Researcher: What surface of the mini-circle protein from Actinomycetes does this minibinder cover?

Modeller: Mostly two loops rich in proline and tryptophan, plus the neighbouring helices. Nothing here is measured: structures and binding effects are all computed predictions.

Researcher: The target is MMVPPISDERSGLLTFLAKQRAAVRATVRGLSEQQARKAASASDLSPLSVLRHVSRSERRWVVAGLAGRPLPGLWPITDWENEFVLDESDTVARWLADYEETARLTEQIVAELPSLDVPCALPEAAQWSARWVLLHLIEETARHAGHADIVRECLDGAKAHQLVDQ

The starting binder is HDDLSDDDEEEKEEIKEEFKKKSKKIQKKIEKLEKSGDDSSDEELKKLQKEMKELLEEFKKQMKDIGVSDDEIYEILYEQFFGH

Folding the sequences together gives this model.
Amino acid sequence: MMVPPISDERSGLLTFLAKQRAAVRATVRGLSEQQARKAASASDLSPLSVLRHVSRSERRWVVAGLAGRPLPGLWPITDWENEFVLDESDTVARWLADYEETARLTEQIVAELPSLDVPCALPEAAQWSARWVLLHLIEETARHAGHADIVRECLDGAKAHQLVDQ
Amino acid sequence: HDDLSDDDEEEKEEIKEEFKKKSKKIQKKIEKLEKSGDDSSDEELKKLQKEMKELLEEFKKQMKDIGVSDDEIYEILYEQFFGH
């Protein structure tokens, strides 16, 4: 699953982000709903809560931030304390589907930008360029994939390289 | 991090607190408006977004005037709106 040599910056950043999304999706592969919700530390980090968060975070940065589009229920962020707290409506199937749609929206929005130097359309984020947003999403998603890898290993011993190959 | 005087550090904290209070008020109005789902609210949403833009410009100017670095300003904005 190595990212191939980069032919241009835009496609390279999108491919690196897609690799991190795949790593997060891999952490829920084969888990029951009950397993996916289990936190292995003092925090609320579980494979499902991480999956939910990275999908929501990417959509916030890209749809609300870059594109400046309304995002009811996700932007503005009004309930920071419960970002990783799951309720009964949160399922693996739901958040895998949401993450696939989030990825599609990111690809569409970024493809339409005149350059990666454009600032976010959202006033709260106008100090950050599209380039910054993509780099930040790669950074955040990779860090969370690492958290989820450890939580997954604690749950059933499965390791990241085994899951990604499935 | 910067080399502000004690008086400037106190002013920085006051500017931060007032900004956080005002931005939260605007965000709550946006949230309520979006929950309504009323299409006639598009003009009000644009008005609230303009208010937020003006508040952001004022905050940045106030902070720069007392010598707060751009990096610290951007960190405050990130934490207020995107990070917790």

The first trial is binder Leu56→Ile/Lys60→Ile/Phe82→Trp. On the target, Leu56 meets Pro123 and Glu124, Lys60 grazes Gln127, and Phe82 contacts Trp61, Trp75, Ala125 and Trp128. Does binding become more favourable?

Modeller: It does in the prediction, making this the current lead. Ile56 keeps both partners and Ile60 rests on Gln127. Trp82 leaves Trp128 but adds target Arg60, Gly65 and Leu122, and hydrogen-bonds to the Glu124 backbone. Its larger ring and NH plausibly help, though no mutation is isolated.

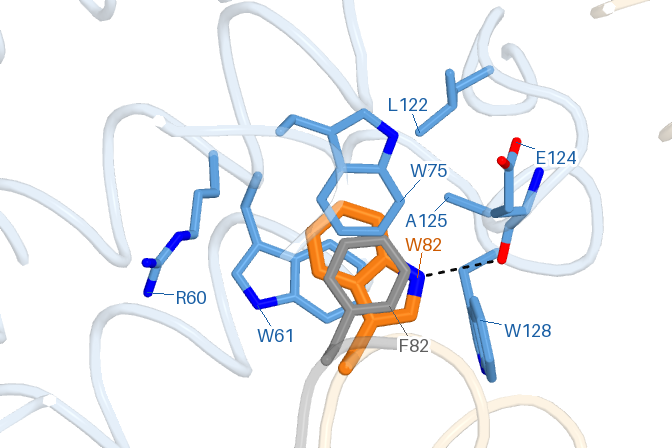
Binder Phe82→Trp near target Trp61, Trp75 and Glu124, with the old side chain gray, the new orange and the target blue. Throughout, dashed lines are the polar contacts of just the one model drawn; the discussion ignores those that don't recur across predictions.

Researcher: Where does Ile30→Met/Ile60→Val/Tyr74→Trp/Leu77→Met land? Ile30 touches target Pro76, Ile60 and Tyr74 touch Gln127, and Leu77 brushes Gln127 and Trp128.

Modeller: Below the current lead in predicted binding. Met30 and Trp74 keep their partners, Met77 reaches Glu124, and Val60 loses contact. The cause is unclear.

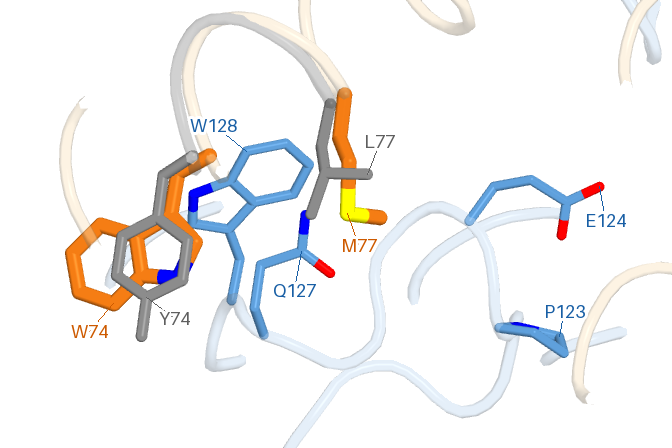
Binder Tyr74→Trp/Leu77→Met near target Glu124, Gln127 and Trp128.

Researcher: Does Gln49→Arg/Glu54→Ala/Tyr74→Leu bind more or less avidly? Gln49 skims target Pro123, Glu54 has no steady partner, and Tyr74 meets Gln127.

Modeller: About equally, as modelled. Arg49 hydrogen-bonds to the Gly68 backbone, Leu74 adds Trp128, and Ala54 stays clear. Binder helix 1 gains some contacts but loses others at target Pro76 and Thr78, so the changes may cancel.

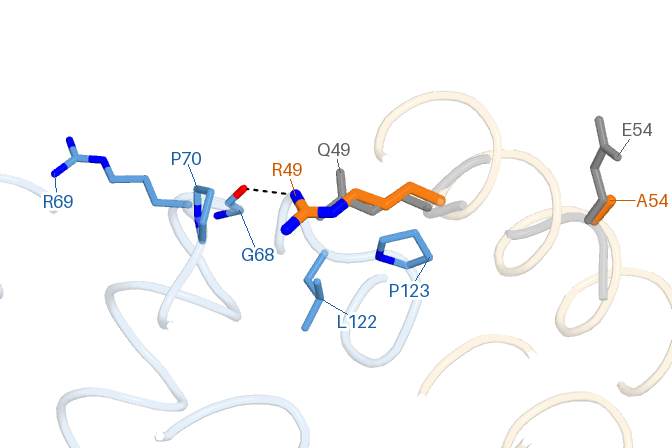
Binder Gln49→Arg/Glu54→Ala near target Gly68 and Pro123.

Researcher: Is Gln27→Met/Glu34→Leu/Ile60→Ser/Phe81→Leu worth keeping? The old residues touch target Pro76, Pro72, Gln127 and Glu124, respectively.

Modeller: No, predicted binding falls sharply. Met27 and Leu34 keep their prolines, but Ser60 loses contact, Leu81 only grazes the target, and binder Trp82 loses its hydrogen bond. The Phe81 ring may help seat its neighbour.

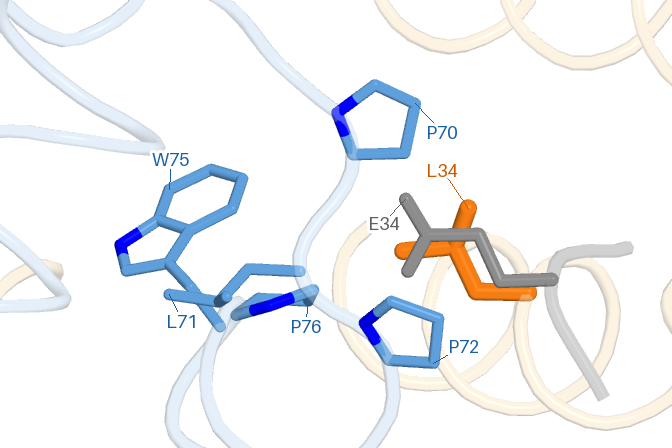
Binder Glu34→Leu near target Pro70, Pro72 and Pro76.

Researcher: Does Gln27→Leu/Glu31→Gln/Tyr74→Leu make the binder less effective? Gln27 meets target Pro76, Glu31 hydrogen-bonds to Thr78, and Tyr74 meets Gln127.

Modeller: No, it is predicted to be about as effective. Leu27 keeps Pro76, Leu74 adds Trp128, and Gln31 touches Thr78 without the hydrogen bond, which therefore seems dispensable.

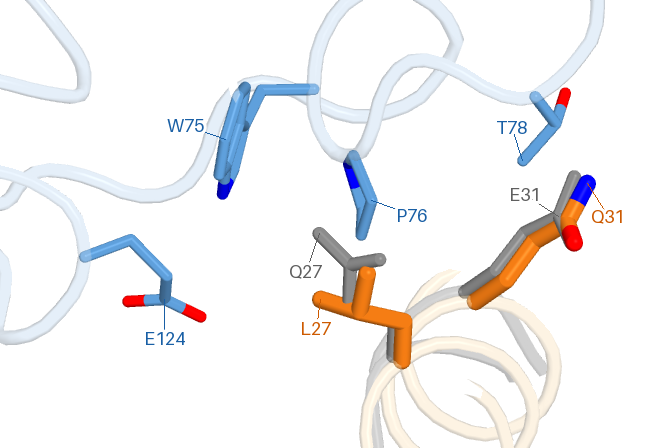
Binder Gln27→Leu/Glu31→Gln near target Pro76 and Thr78.

Researcher: How does Gln49→Phe/Met52→Trp/Ile56→Thr/Phe81→Glu affect binding? Gln49 skims target Pro123, Ile56 touches it, and Met52, Ile56 and Phe81 meet Glu124.

Modeller: Predicted favourability drops steeply. No reliable binding arrangement emerges, so new contacts are unknown. Replacing a ring with an acid beside Glu124 is one plausible cause.

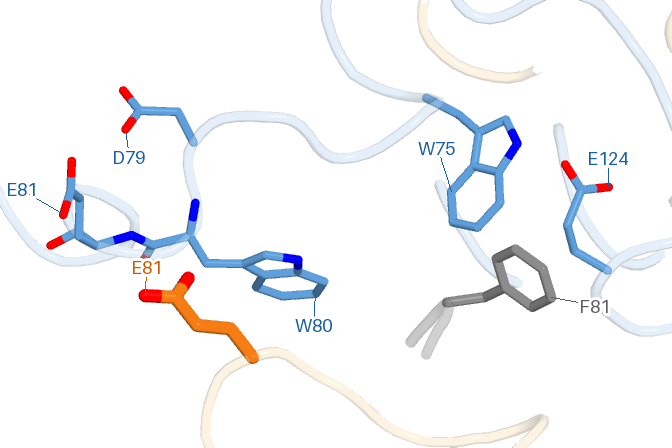
Binder Phe81→Glu, overlaid on the current lead's pose, near target Trp75 and Glu124.

Researcher: Where does Glu31→Ile/Glu34→Gln/Tyr74→Leu/Leu77→Ile land? Glu31 bonds to target Thr78, Glu34 meets Pro72, Tyr74 meets Gln127, and Leu77 brushes Gln127 and Trp128.

Modeller: Higher in predicted binding, so it becomes the current lead. Ile31 lies against Pro76 and Thr78, Ile77 settles on Trp128, and Gln34 and Leu74 keep their partners. Nonpolar packing and less negative charge may suit this acidic target, but the credit is shared.

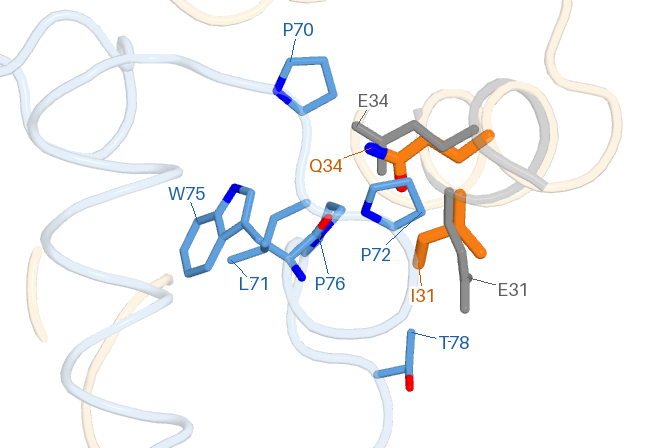
Binder Glu31→Ile/Glu34→Gln near target Pro72, Pro76 and Thr78.

Researcher: Is Ile31→Ala/Gln49→Arg/Ile60→Met/Glu72→Asp more or less avid? Ile31 covers target Pro76 and Thr78, Gln49 skims Gly68, Leu122 and Pro123, Ile60 meets Gln127, and Glu72 has no steady partner.

Modeller: About equally avid, by prediction. Ala31 makes only faint contact, Met60 keeps Gln127, and Asp72 stays clear. Arg49 again bonds to the Gly68 backbone, perhaps offsetting the lost packing.

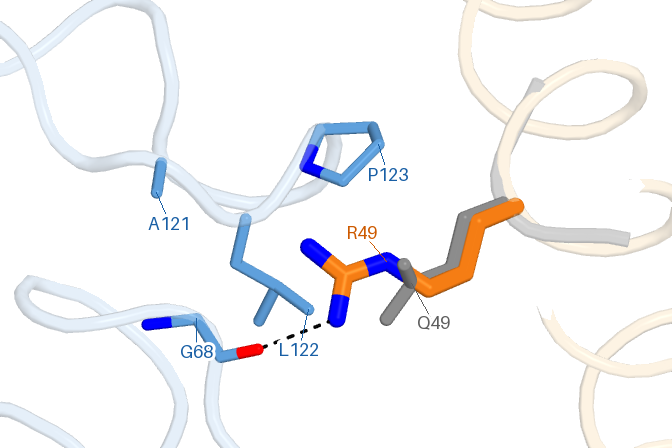
Binder Gln49→Arg near target Gly68, Leu122 and Pro123.

Researcher: Would you keep Gln27→Leu/Ile31→Phe/Ile60→Gln/Phe81→Tyr? Gln27 and Ile31 share target Pro76, Ile31 also meets Thr78, Ile60 meets Gln127, and Phe81 touches Trp75 and Glu124.

Modeller: No, computed binding declines. Leu27 and Tyr81 keep their partners, but Phe31 loses Pro76 and Gln60 only brushes Gln127. Looser packing or the added hydroxyl could be responsible.

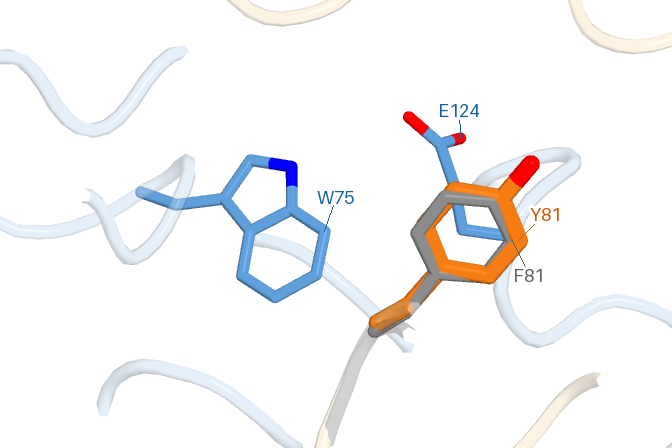
Binder Phe81→Tyr near target Trp75 and Glu124.

Researcher: Is Ile31→Leu/Lys53→Asn/Ile60→Lys/Leu74→Pro less effective? Ile31 covers target Pro76 and Thr78, Lys53 meets Pro123, and Ile60 and Leu74 share Gln127.

Modeller: No, predicted binding is about level. Leu31, Asn53 and Lys60 retain those contacts, while Pro74 only grazes Trp128. Proline usually strains helices, so its tolerance suggests position 74 contributes little.

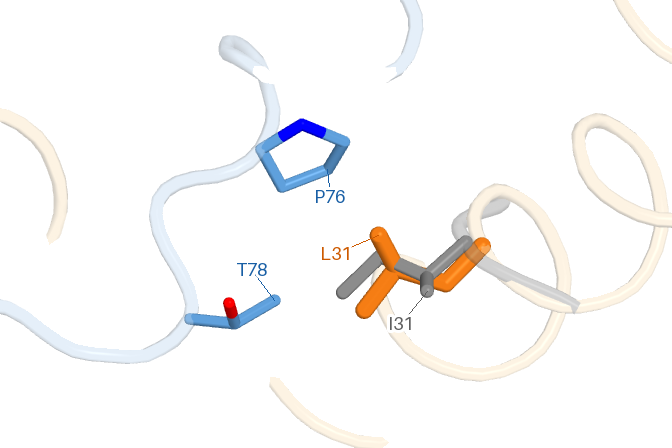
Binder Ile31→Leu near target Pro76 and Thr78.

Researcher: What does Ile31→Thr/Ile60→Gln/Ile77→Arg do to binding? These isoleucines cover target Pro76 and Thr78, Gln127, and Trp128, respectively.

Modeller: Its predicted favourability goes down. All three replacements merely brush the target, and Arg77 leaves Trp128. Losing several nonpolar contacts together probably costs more than losing one.

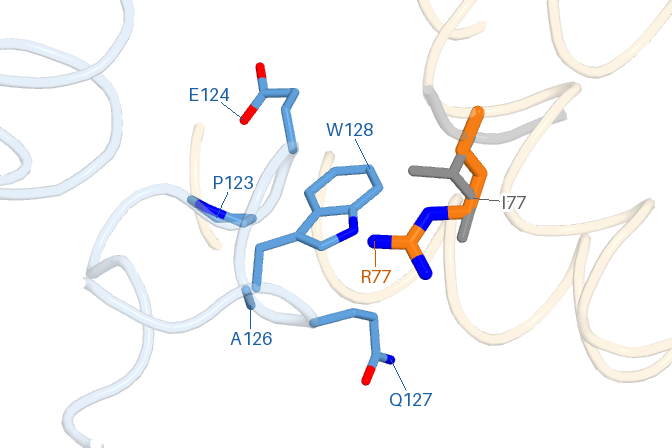
Binder Ile77→Arg near target Glu124, Gln127 and Trp128.

Researcher: Where does Leu45→Ile/Gln49→Asp/Ile60→Asn land? Leu45 meets target Pro70, Gln49 skims Gly68, Leu122 and Pro123, and Ile60 meets Gln127.

Modeller: On par in the prediction. Ile45 and Asn60 lose contact, and Asp49 touches Pro123 near the like-charged Glu124. Binder Gln27 gains a hydrogen bond to Glu124, which may compensate.

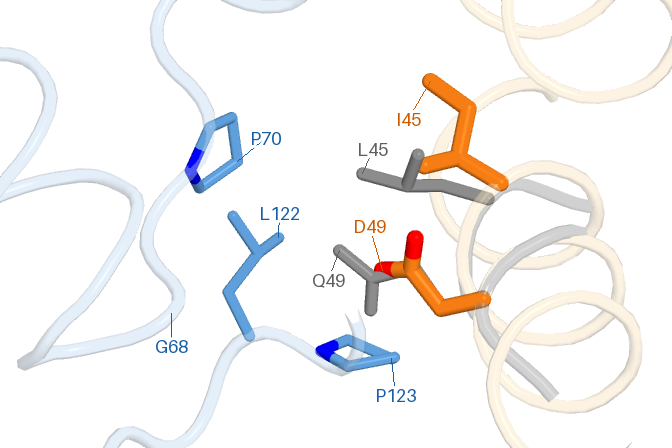
Binder Leu45→Ile/Gln49→Asp near target Pro70 and Pro123.

Researcher: How avidly does Ile31→Gln/Ile77→Tyr/Phe81→Trp bind? Ile31 covers target Pro76 and Thr78, Ile77 meets Trp128, and Phe81 touches Trp75 and Glu124.

Modeller: Far less avidly, by prediction, with no dependable placement on the target. Gln31 was tolerated earlier, so I suspect crowding by the two enlarged side chains.

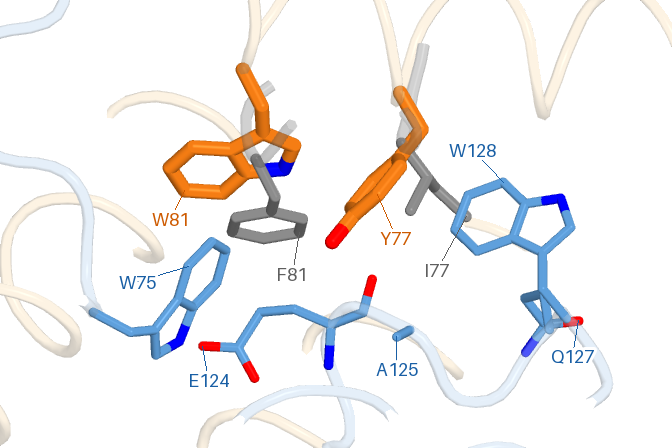
Binder Ile77→Tyr/Phe81→Trp, overlaid on the current lead's pose, near target Trp75 and Trp128.

Researcher: Is Gln49→Met/Leu74→Ile/Ile77→Val worth adopting? Gln49 skims target Gly68, Leu122 and Pro123, Leu74 meets Gln127, and Ile77 meets Trp128.

Modeller: Not especially; computed binding barely changes. Met49 packs against Leu122 and Pro123, and Ile74 takes over Trp128 as Val77 loosens. Binder Tyr78 loses its hydrogen bond to target His136, so gains and losses may balance.

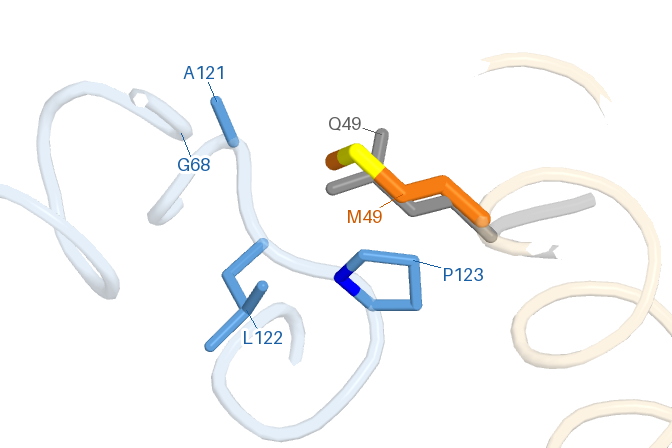
Binder Gln49→Met near target Leu122 and Pro123.

Researcher: Does Ile31→Val/Lys53→Phe/Leu74→Trp/His84→Tyr reduce effectiveness? Ile31 covers target Pro76 and Thr78, and the others meet Pro123, Gln127 and Trp80, respectively.

Modeller: Yes, predicted binding weakens. Every partner is retained, so the contacts don't explain it, though Trp74 also appeared in an earlier losing trial.

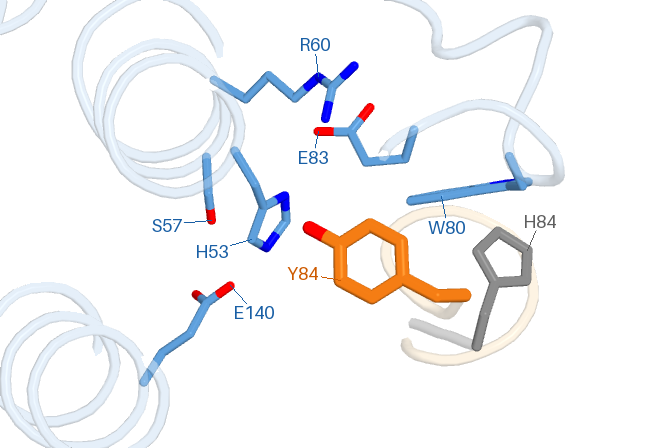
Binder His84→Tyr near target Arg60 and Trp80.

Researcher: How does Ile56→Met/Ile60→Met/Leu74→Met/Trp82→Glu affect binding? Ile56 meets target Pro123, Ile60 and Leu74 share Gln127, and Trp82 nestles between Trp61, Trp75 and Leu122.

Modeller: Predicted favourability plunges, and the binder shifts. Met56 moves to Glu124 and Met74 to Trp128, while Met60 keeps Gln127. Glu82 hydrogen-bonds to Trp61 and His136 but sits near Glu140. Charge repulsion and the lost ring probably outweigh those bonds.

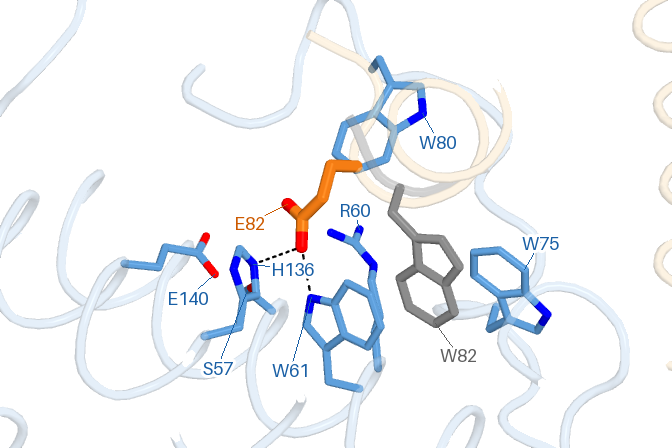
Binder Trp82→Glu near target Trp61, His136 and Glu140.

Researcher: Where does Gln34→His/Leu74→Phe/Ile77→Val/Trp82→Phe land? The first three meet target Pro72, Gln127 and Trp128, and Trp82 occupies its pocket, bonded to the Glu124 backbone.

Modeller: Below the current lead, as modelled. His34, Phe74 and Val77 keep their partners. Phe82 lacks the hydrogen bond and loses target Arg60, Gly65 and Leu122, which again suggests tryptophan fits better.

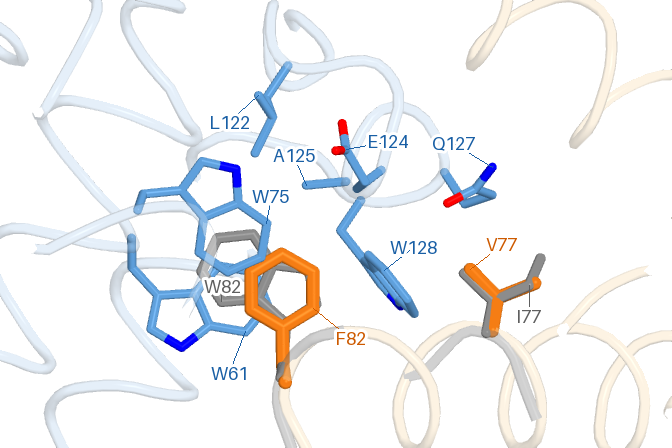
Binder Ile77→Val/Trp82→Phe near target Trp61, Trp75 and Trp128.

Researcher: Which design is best overall?

Modeller: The seventh trial's, which includes the first trial's mutations and is predicted to bind better than the start: HDDLSDDDEEEKEEIKEEFKKKSKKIQKKIIKLQKSGDDSSDEELKKLQKEMKELIEEFIKQMKDIGVSDDEILEIIYEQFWGH

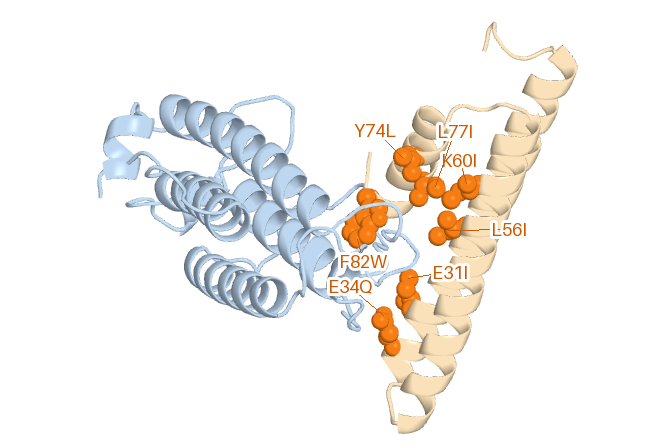
The final complex, with the target pale blue, the binder pale orange and side chains differing from the start as orange spheres.

Researcher: What does this target want from a binder?

Modeller: The predictions favor an aromatic cluster on binder helix 3. Trp82 fills the pocket and donates a hydrogen bond, Phe81 lies against target Trp75, and Tyr78, never mutated, contacts target Trp61, Trp128, Trp132 and His136. Around them, medium aliphatic side chains suit binder positions 31, 56, 60 and 77, facing the target's proline-rich loops, Gln127 and Trp128. Binder positions 49 and 74 tolerate variety.

The predictions argue against replacing Phe81, putting acid at 81 or 82, adding tryptophan at 74, or making several packing residues polar together. Since mutations always came in groups, each preference remains an inference.